Side-chain replacements in a nanobody against Cryptosporidium small nuclear ribonucleoprotein E

A phenylalanine on a helix, with a second one a turn further along, is the most distinctive residue of this site on small nuclear ribonucleoprotein E from Cryptosporidium. Our binder is a nanobody (VHH) of 126 residues. All structures and binding effects here are predicted by computation, not measured at the bench.

Target sequence: MSSQTKRKTQKMMLQPINQIFHLFTSKQKVQIWLYDHKDLVLEGVIQGFDEYMNIVLDQASEVYTKKEVRKETSVGKLLLRGENISLICECK

Starting nanobody: QVQLVESGGGLVQPGGSLRLSCVASGFTFSSKSFDFMGWFRQAPGKEREGLSRIKIGGDGGTSYSDSVKGRFTISRDNAKNTVYLQMNSLKPEDTAVYYCARSKMFNWDDELFDYWGQGTQVTVSS

Modelled complex:
Amino acid sequence: MSSQTKRKTQKMMLQPINQIFHLFTSKQKVQIWLYDHKDLVLEGVIQGFDEYMNIVLDQASEVYTKKEVRKETSVGKLLLRGENISLICECK
Amino acid sequence: QVQLVESGGGLVQPGGSLRLSCVASGFTFSSKSFDFMGWFRQAPGKEREGLSRIKIGGDGGTSYSDSVKGRFTISRDNAKNTVYLQMNSLKPEDTAVYYCARSKMFNWDDELFDYWGQGTQVTVSS
Repeated sequence: MSSQTKRKTQKMMLQPINQIFHLFTSKQKVQIWLYDHKDLVLEGVIQGFDEYMNIVLDQASEVYTKKEVRKETSVGKLLLRGENISLICECK
Repeated sequence: QVQLVESGGGLVQPGGSLRLSCVASGFTFSSKSFDFMGWFRQAPGKEREGLSRIKIGGDGGTSYSDSVKGRFTISRDNAKNTVYLQMNSLKPEDTAVYYCARSKMFNWDDELFDYWGQGTQVTVSS
């Protein structure tokens, strides 16, 4: 009950669609983290997305890190199913 | 069935302003909508040009092409199922037929807009 009455932080919890739209319109490079692939990060530019958060990523790279060894492979354009995405953030 | 109807076009002098309206029917604008609306134009003998886009749901985020940024403003009124394009500081080069369009995908590809209005003529001339 206390968490329900303390919903004043709801304004700070932005809707996922608003966040993805901002990244899409800024055309900035993003990192995408996947469930079940802890050693793999995808990087690229969001070309489009739908209501199920399926994402077309362009200029994409697979960044694989295991035992502090980092490998980056350019893959061009790829489609990511929304159900597999755990985190999206800007590349710095 | 989805329909988009533009209005507000006409003849205006250089430096003038016009406000275009696009009334949608066959689907409803709401804070939960996943609809991406855009304004486009096509001048005689030229390819169609995307001008501005707005997300109908959520916070109503927008984007603009470099050619109109700072002069044109897209907005929406979800209660009226309407998108607007406020055009200021109009130039003869803005003379074109203006279209509104809808997509269910947020994308940069104009060909993925699935419904288009009939267009409204804007003429900027002395």

Numbering runs sequentially along each chain, without any antibody scheme. The two phenylalanines are the target's Phe21 and Phe24, and its Ile17, Asn18 and Thr25 are also helical. Beside them a strand runs from Ile46 to Asp50, with Lys27 and Glu51 in adjoining loops. Each step makes one or two replacements in the template, meaning the best nanobody so far. The first template is the starting design, which cannot be placed on the target with confidence.

Step 1 changes Phe34 to Tyr in CDR1, and the variant's predicted grip on the target is looser than before. The replacement only adds a hydroxyl to the ring, but neither design docks reliably, so we cannot say what that hydroxyl meets.

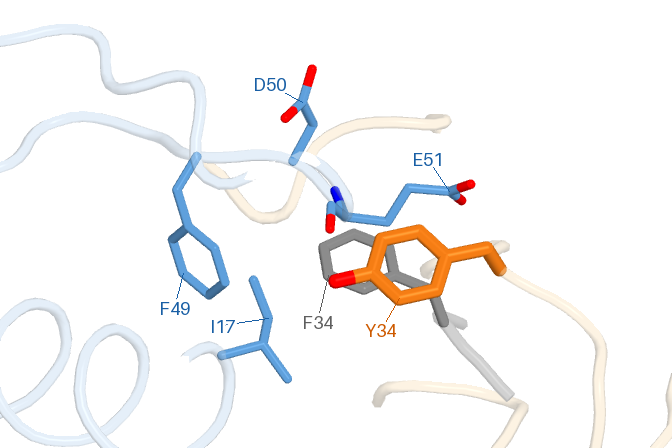
Phe34 to Tyr, with the old side chain in gray, the new one in orange, and target residues Ile17, Phe49, Asp50 and Glu51 in blue. Throughout, dashed lines are the polar contacts of just the one model drawn; a bond that most other predictions lack is treated as absent in the text.

Step 2 combines Phe34 to Leu in CDR1 with Asp59 to Thr in CDR2, and the modelled interaction is weakened. The nanobody gives up an aromatic ring and a negative charge. Its position stays uncertain, and the cost cannot be assigned to either change.

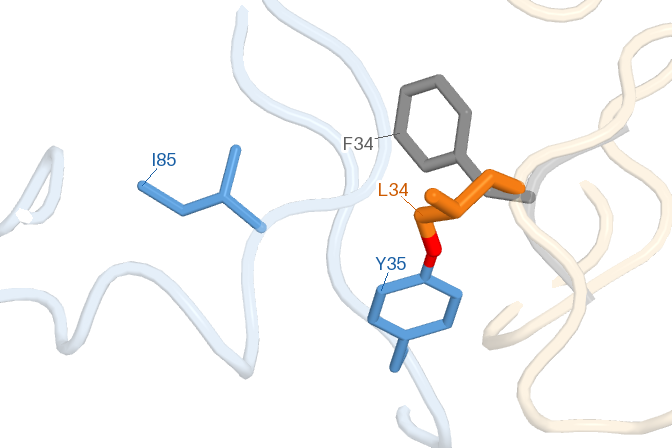
Phe34 to Leu near target Tyr35 and Ile85, with the old binder laid onto the new pose.

Step 3 makes Phe36 to Glu in CDR1 and Phe106 to Pro in CDR3, and this variant is expected to associate less readily than the template. Losing two rings removes hydrophobic surface, and proline restricts the backbone, but there are no dependable contacts to test either explanation.

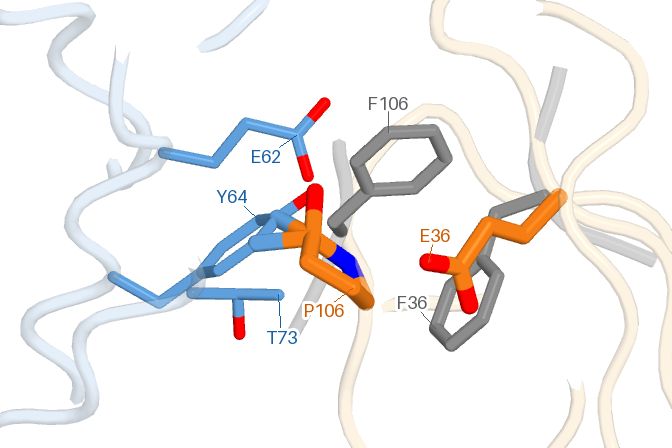
Phe36 to Glu and Phe106 to Pro with target Glu62, Tyr64 and Thr73, the old binder superposed on the new pose.

Step 4 pairs Lys55 to Ile in CDR2 with Lys104 to Arg in CDR3, which is detrimental as far as predicted binding goes. One positive charge is removed and another reshaped. Again no trustworthy placement explains the result, and the starting design remains the template.

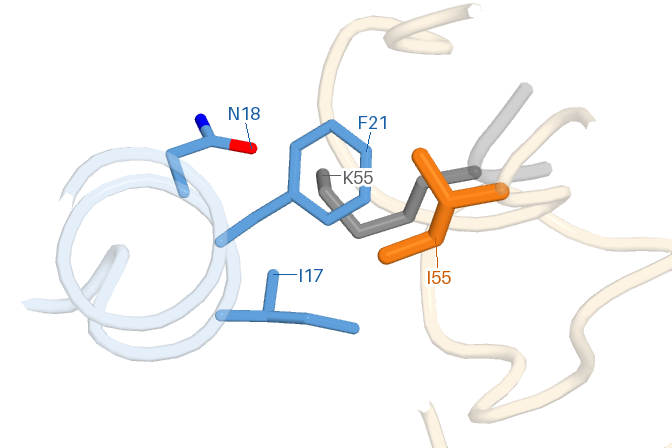
Lys55 to Ile, shown with target Ile17, Asn18 and Phe21.

Step 5 pairs Lys55 to Arg in CDR2 with Phe106 to Tyr in CDR3, and the nanobody is now predicted to bind far more readily. It also takes up a definite position. Its Arg55 hydrogen-bonds to target Asn18 and rests against both that residue and Phe21. Its Tyr106 sits among target Phe21, Phe24 and Phe49, and makes a main-chain hydrogen bond with the backbone of Phe49.

Arginine's flat guanidinium group can donate hydrogen bonds while lying against a ring, and tyrosine suits an aromatic cluster while offering a polar tip to solvent. Either could account for the gain, and this step does not separate them. Both go into the new template.

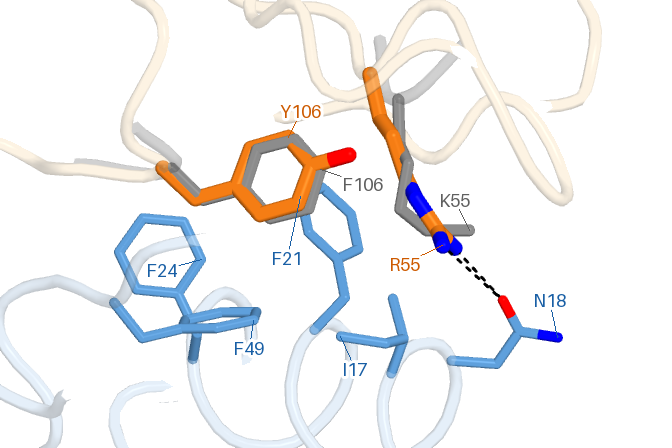
Lys55 to Arg and Phe106 to Tyr, with target Ile17, Asn18, Phe21, Phe24 and Phe49.

Step 6 changes Asn107 to Gly in CDR3, and computed affinity is roughly maintained. The asparagine only grazes target Phe24, Gln47 and Gly48, and glycine does the same, so the side chain probably contributes little. The template keeps Asn107.

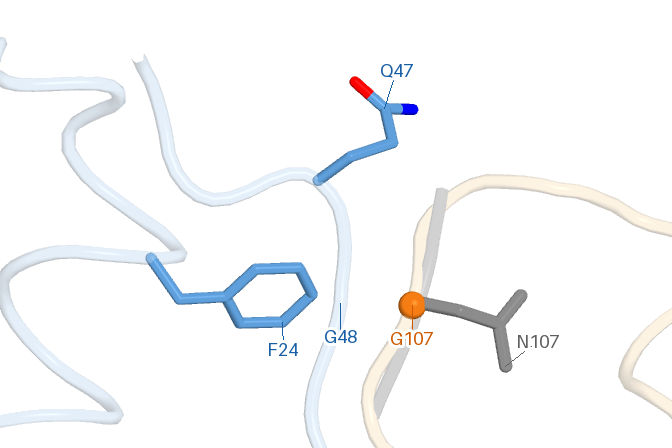
Asn107 to Gly beside target Phe24, Gln47 and Gly48.

Step 7 changes Gly61 to Thr in CDR2, and the predicted grip is much tighter. Where glycine only brushes target Phe21, threonine settles against it, plausibly covering more of the ring with its small branched side chain. The interface also adjusts elsewhere. The backbone of binder Trp108 gains a hydrogen bond to target Gln47, while binder Phe36 comes away from target Phe21. Binder Arg55 loses its close packing with target Asn18, and binder Asp59 its hydrogen bond to target His22. Thr61 is carried forward.

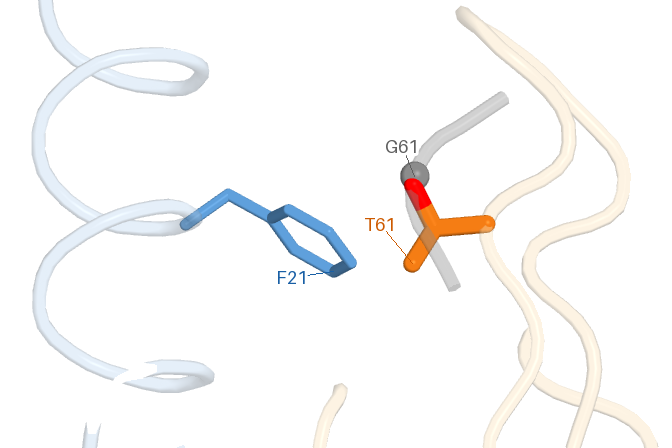
Gly61 to Thr next to target Phe21.

Step 8 changes Trp108 to Phe in CDR3, and the modelled interaction is greatly weakened. The tryptophan lies across target Phe24, Thr25, Lys27 and Gln47, donates a hydrogen bond to the backbone of Phe24, and bonds to Gln47 through its own main chain. Phenylalanine keeps only the packing with Phe24 and Lys27 and the backbone pairing with Gln47, and binder Phe36 also loses contact with target Phe24. A smaller ring without the indole NH seems unable to do the whole job.

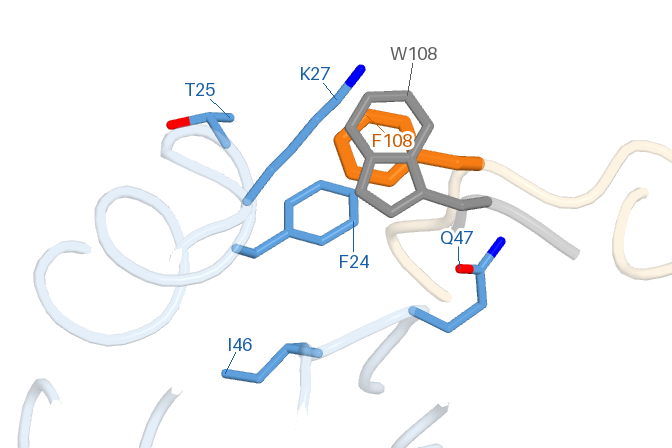
Trp108 to Phe, with target Phe24, Thr25, Lys27, Ile46 and Gln47.

Step 9 makes Arg55 to Gly and Tyr106 to Ile, giving a variant expected to associate less readily than the template. Glycine gives up arginine's hydrogen bond to target Asn18 and its contact with Phe21. Isoleucine still meets the target's phenylalanine cluster and keeps the backbone bond with Phe49. Elsewhere, binder Met105 shifts from target Gly48 to Asn54 and binder Leu112 reaches target Val56, while binder Phe36 leaves target Phe24 and binder Trp108 loses a bond to target Gln47. The missing arginine is a tempting explanation, but either replacement could be responsible.

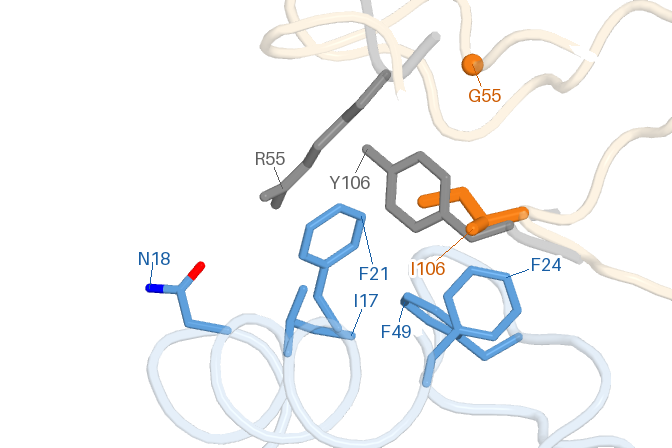
Arg55 to Gly and Tyr106 to Ile, with target Ile17, Asn18, Phe21, Phe24 and Phe49.

Step 10 combines Asn107 to His with Leu112 to Ile, both in CDR3, and computed affinity decreases. Histidine presses against target Gln47, Gly48 and Val56, a fuller contact than asparagine makes, while neither residue at binder position 112 holds the target consistently. Binder Phe36 regains target Phe21, but the backbone of binder Trp108 loses a hydrogen bond to target Gln47. Extra bulk may disturb the loop's fit along the strand, although the two replacements are not tested apart.

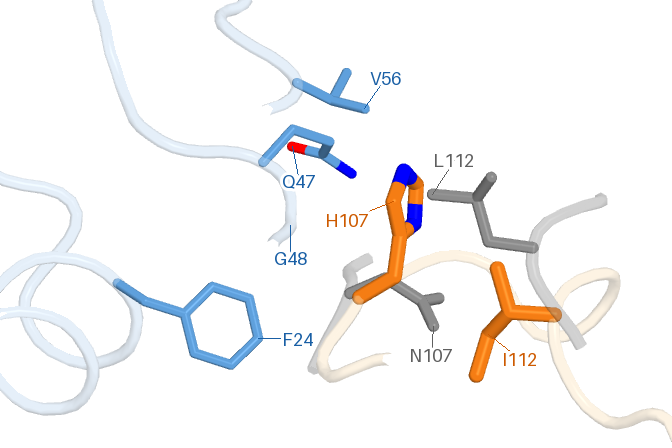
Asn107 to His and Leu112 to Ile, with target Phe24, Gln47, Gly48 and Val56.

Step 11 pairs Met105 to Phe with Asn107 to Gly in CDR3, and the predicted grip is far looser. In the template, methionine lies along target Gly48, Phe49 and Asp50, whereas the variant has no reliable placement. Since Gly107 alone makes little difference on an earlier template, suspicion falls on the phenylalanine.

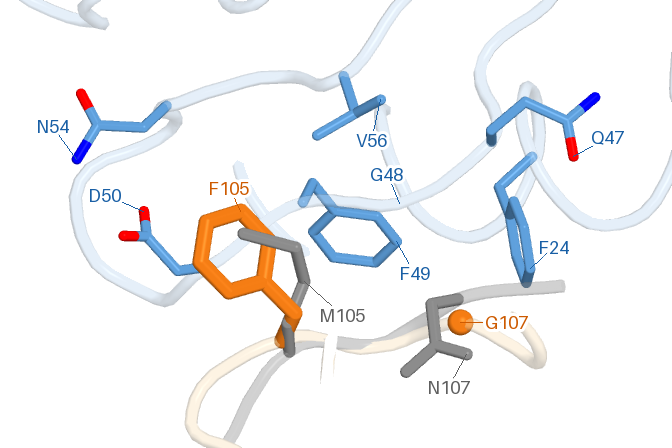
Met105 to Phe and Asn107 to Gly, with target residues including Gln47, Gly48, Phe49 and Asp50.

Step 12 makes Phe34 to Met and Trp108 to Met, and the modelled interaction is severely weakened. The template's Phe34 nestles against target Ile17, Phe49, Asp50 and Glu51, and its Trp108 bridges the target's helix and strand. With flexible chains in place of both ring systems, the nanobody no longer docks convincingly. How the loss divides between them is unclear.

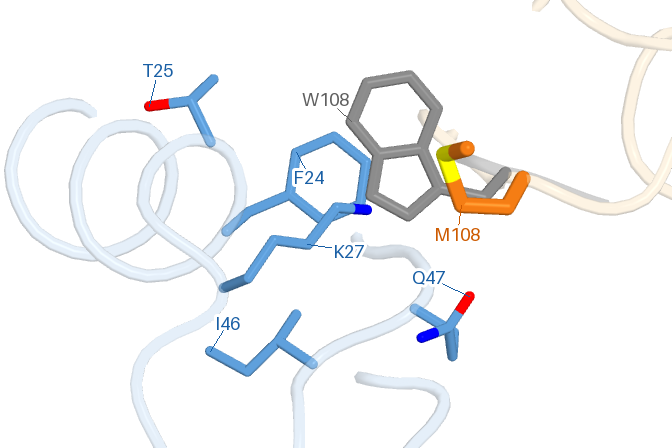
Trp108 to Met, with target Phe24, Thr25, Lys27, Ile46 and Gln47.

Step 13 changes Thr61 to Ile, and the nanobody is predicted to bind less readily. Both side chains rest on target Phe21, so the contacts do not explain the difference. With glycine and isoleucine both behind threonine, the position may prefer a modest size or a partly polar group.

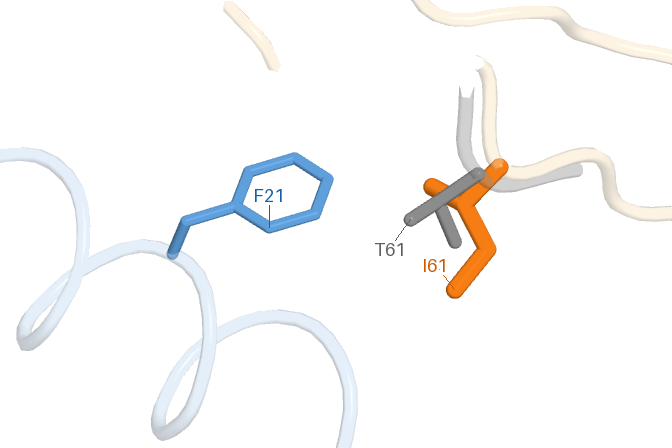
Thr61 to Ile next to target Phe21.

Step 14 changes Met105 to Phe, and computed affinity decreases sharply. The ring touches target Gly48, Phe49 and Asp50 just as methionine does, and the only contact lost is a hydrogen bond from the backbone of binder Trp108 to target Gln47. That is little to show for so large an effect. Perhaps a flexible chain can lie flat on the strand where a rigid ring cannot. In any case, this replacement could by itself account for much of the loss in step 11.

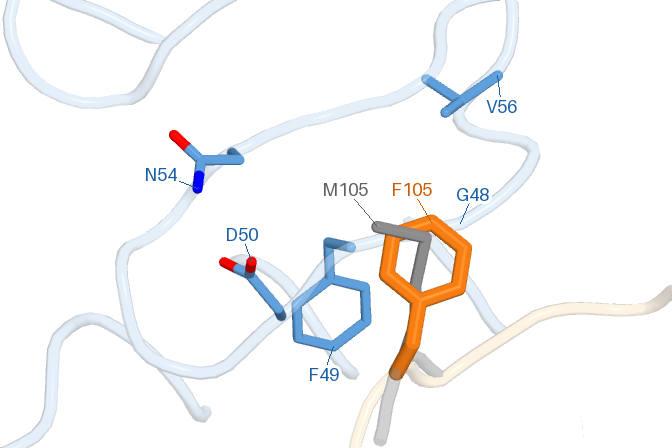
Met105 to Phe, with target Gly48, Phe49, Asp50, Asn54 and Val56.

Step 15 changes Trp108 to Glu, and the predicted grip is much looser. The variant cannot be positioned with any certainty. Target Lys27 might look like a partner for a carboxylate, but glutamate offers neither the broad face that covers target Phe24 and Thr25 nor a donor for the Phe24 backbone, and those probably matter more.

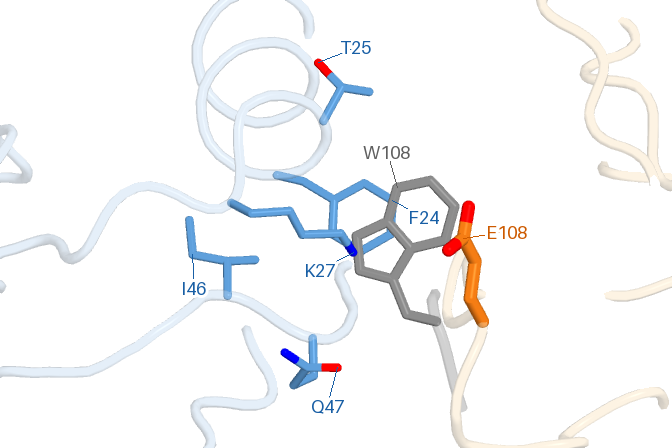
Trp108 to Glu, with target Phe24, Thr25, Lys27, Ile46 and Gln47.

Step 16 changes Phe34 to Arg, and the modelled interaction is greatly weakened. Although target Asp50 and Glu51 border the phenylalanine in the template, putting a positive charge there leaves no dependable complex. The likely reading is that nonpolar packing with target Ile17 and Phe49 outweighs any attraction to the acids.

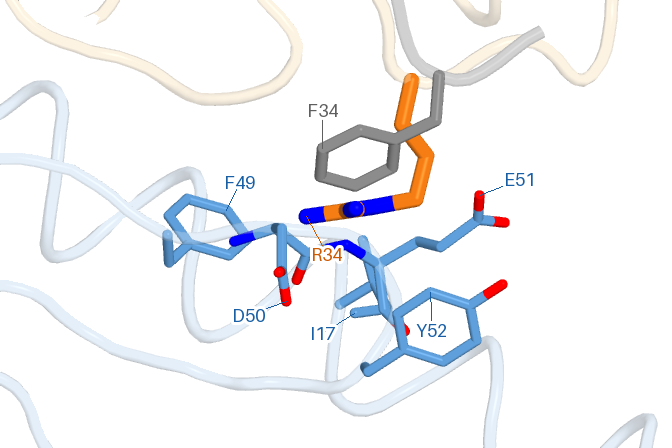
Phe34 to Arg with target Ile17, Phe49, Asp50, Glu51 and Tyr52, the variant laid onto the earlier design's pose.

Step 17 changes Asp114 to Ser in CDR3, and the variant is expected to associate more readily than the template. Neither side chain makes lasting contact with the target, though binder Phe36 picks up target Phe21 again. The effect is presumably indirect, through loop shape or the removal of a negative charge, and the contacts do not settle which. Ser114 joins the template.

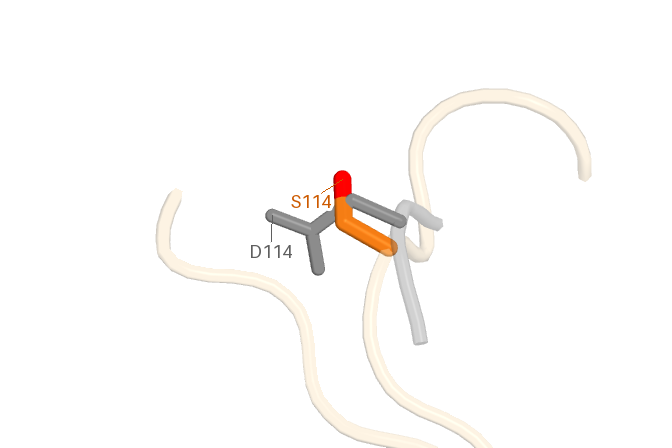
Asp114 to Ser, with no target residue near enough to be drawn.

Step 18 changes Phe34 to Leu, which is strongly detrimental to predicted binding. The ring's contacts with target Ile17, Phe49, Asp50 and Glu51 give way to an uncertain placement of the whole nanobody. Leucine is hydrophobic too, so the size and flatness of the phenyl ring appear to matter. Phe34 stays.

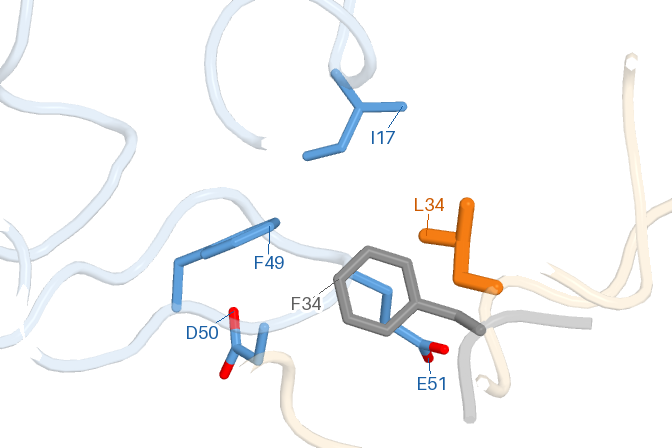
Phe34 to Leu, with target Ile17, Phe49, Asp50 and Glu51.

The best design overall is the template from step 17, carrying Lys55 to Arg, Gly61 to Thr, Phe106 to Tyr and Asp114 to Ser. It is predicted to bind far better than the start, and its interface is modelled with confidence.

Final nanobody: QVQLVESGGGLVQPGGSLRLSCVASGFTFSSKSFDFMGWFRQAPGKEREGLSRIRIGGDGTTSYSDSVKGRFTISRDNAKNTVYLQMNSLKPEDTAVYYCARSKMYNWDDELFSYWGQGTQVTVSS

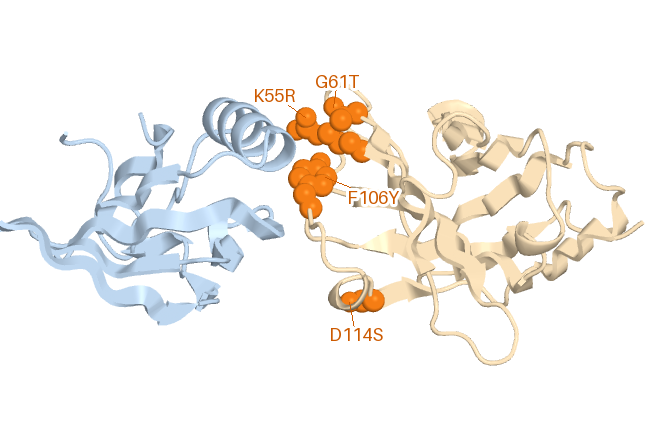
The whole final complex, with the target in pale blue, the binder in pale orange, and side chains that differ from the start as orange spheres.

What the predictions favor is a binder that covers the target's Phe21, Phe24 and Phe49 while pairing its CDR3 backbone with the strand at Gln47 and Phe49. Binder Tyr106 touches all of these rings, and binder Phe36 meets the pair on the helix. In CDR2, a compact threonine is preferred at position 61, against target Phe21, and Arg55 combines contact with that ring and a hydrogen bond to target Asn18. Arg55 and Tyr106 are supported only as a pair. Away from the contact surface, serine is favored over aspartate at binder position 114.

Three binder positions look especially demanding. The predictions favor a plain phenyl ring at 34, against target Ile17 and Phe49, a flexible methionine at 105, along the strand, and tryptophan at 108, with its broad surface and hydrogen-bond donor. They argue against smaller side chains at 34 or 108, against charges there even when an opposite charge lies nearby, and against a phenyl ring at 105 or a bulkier isoleucine at 61.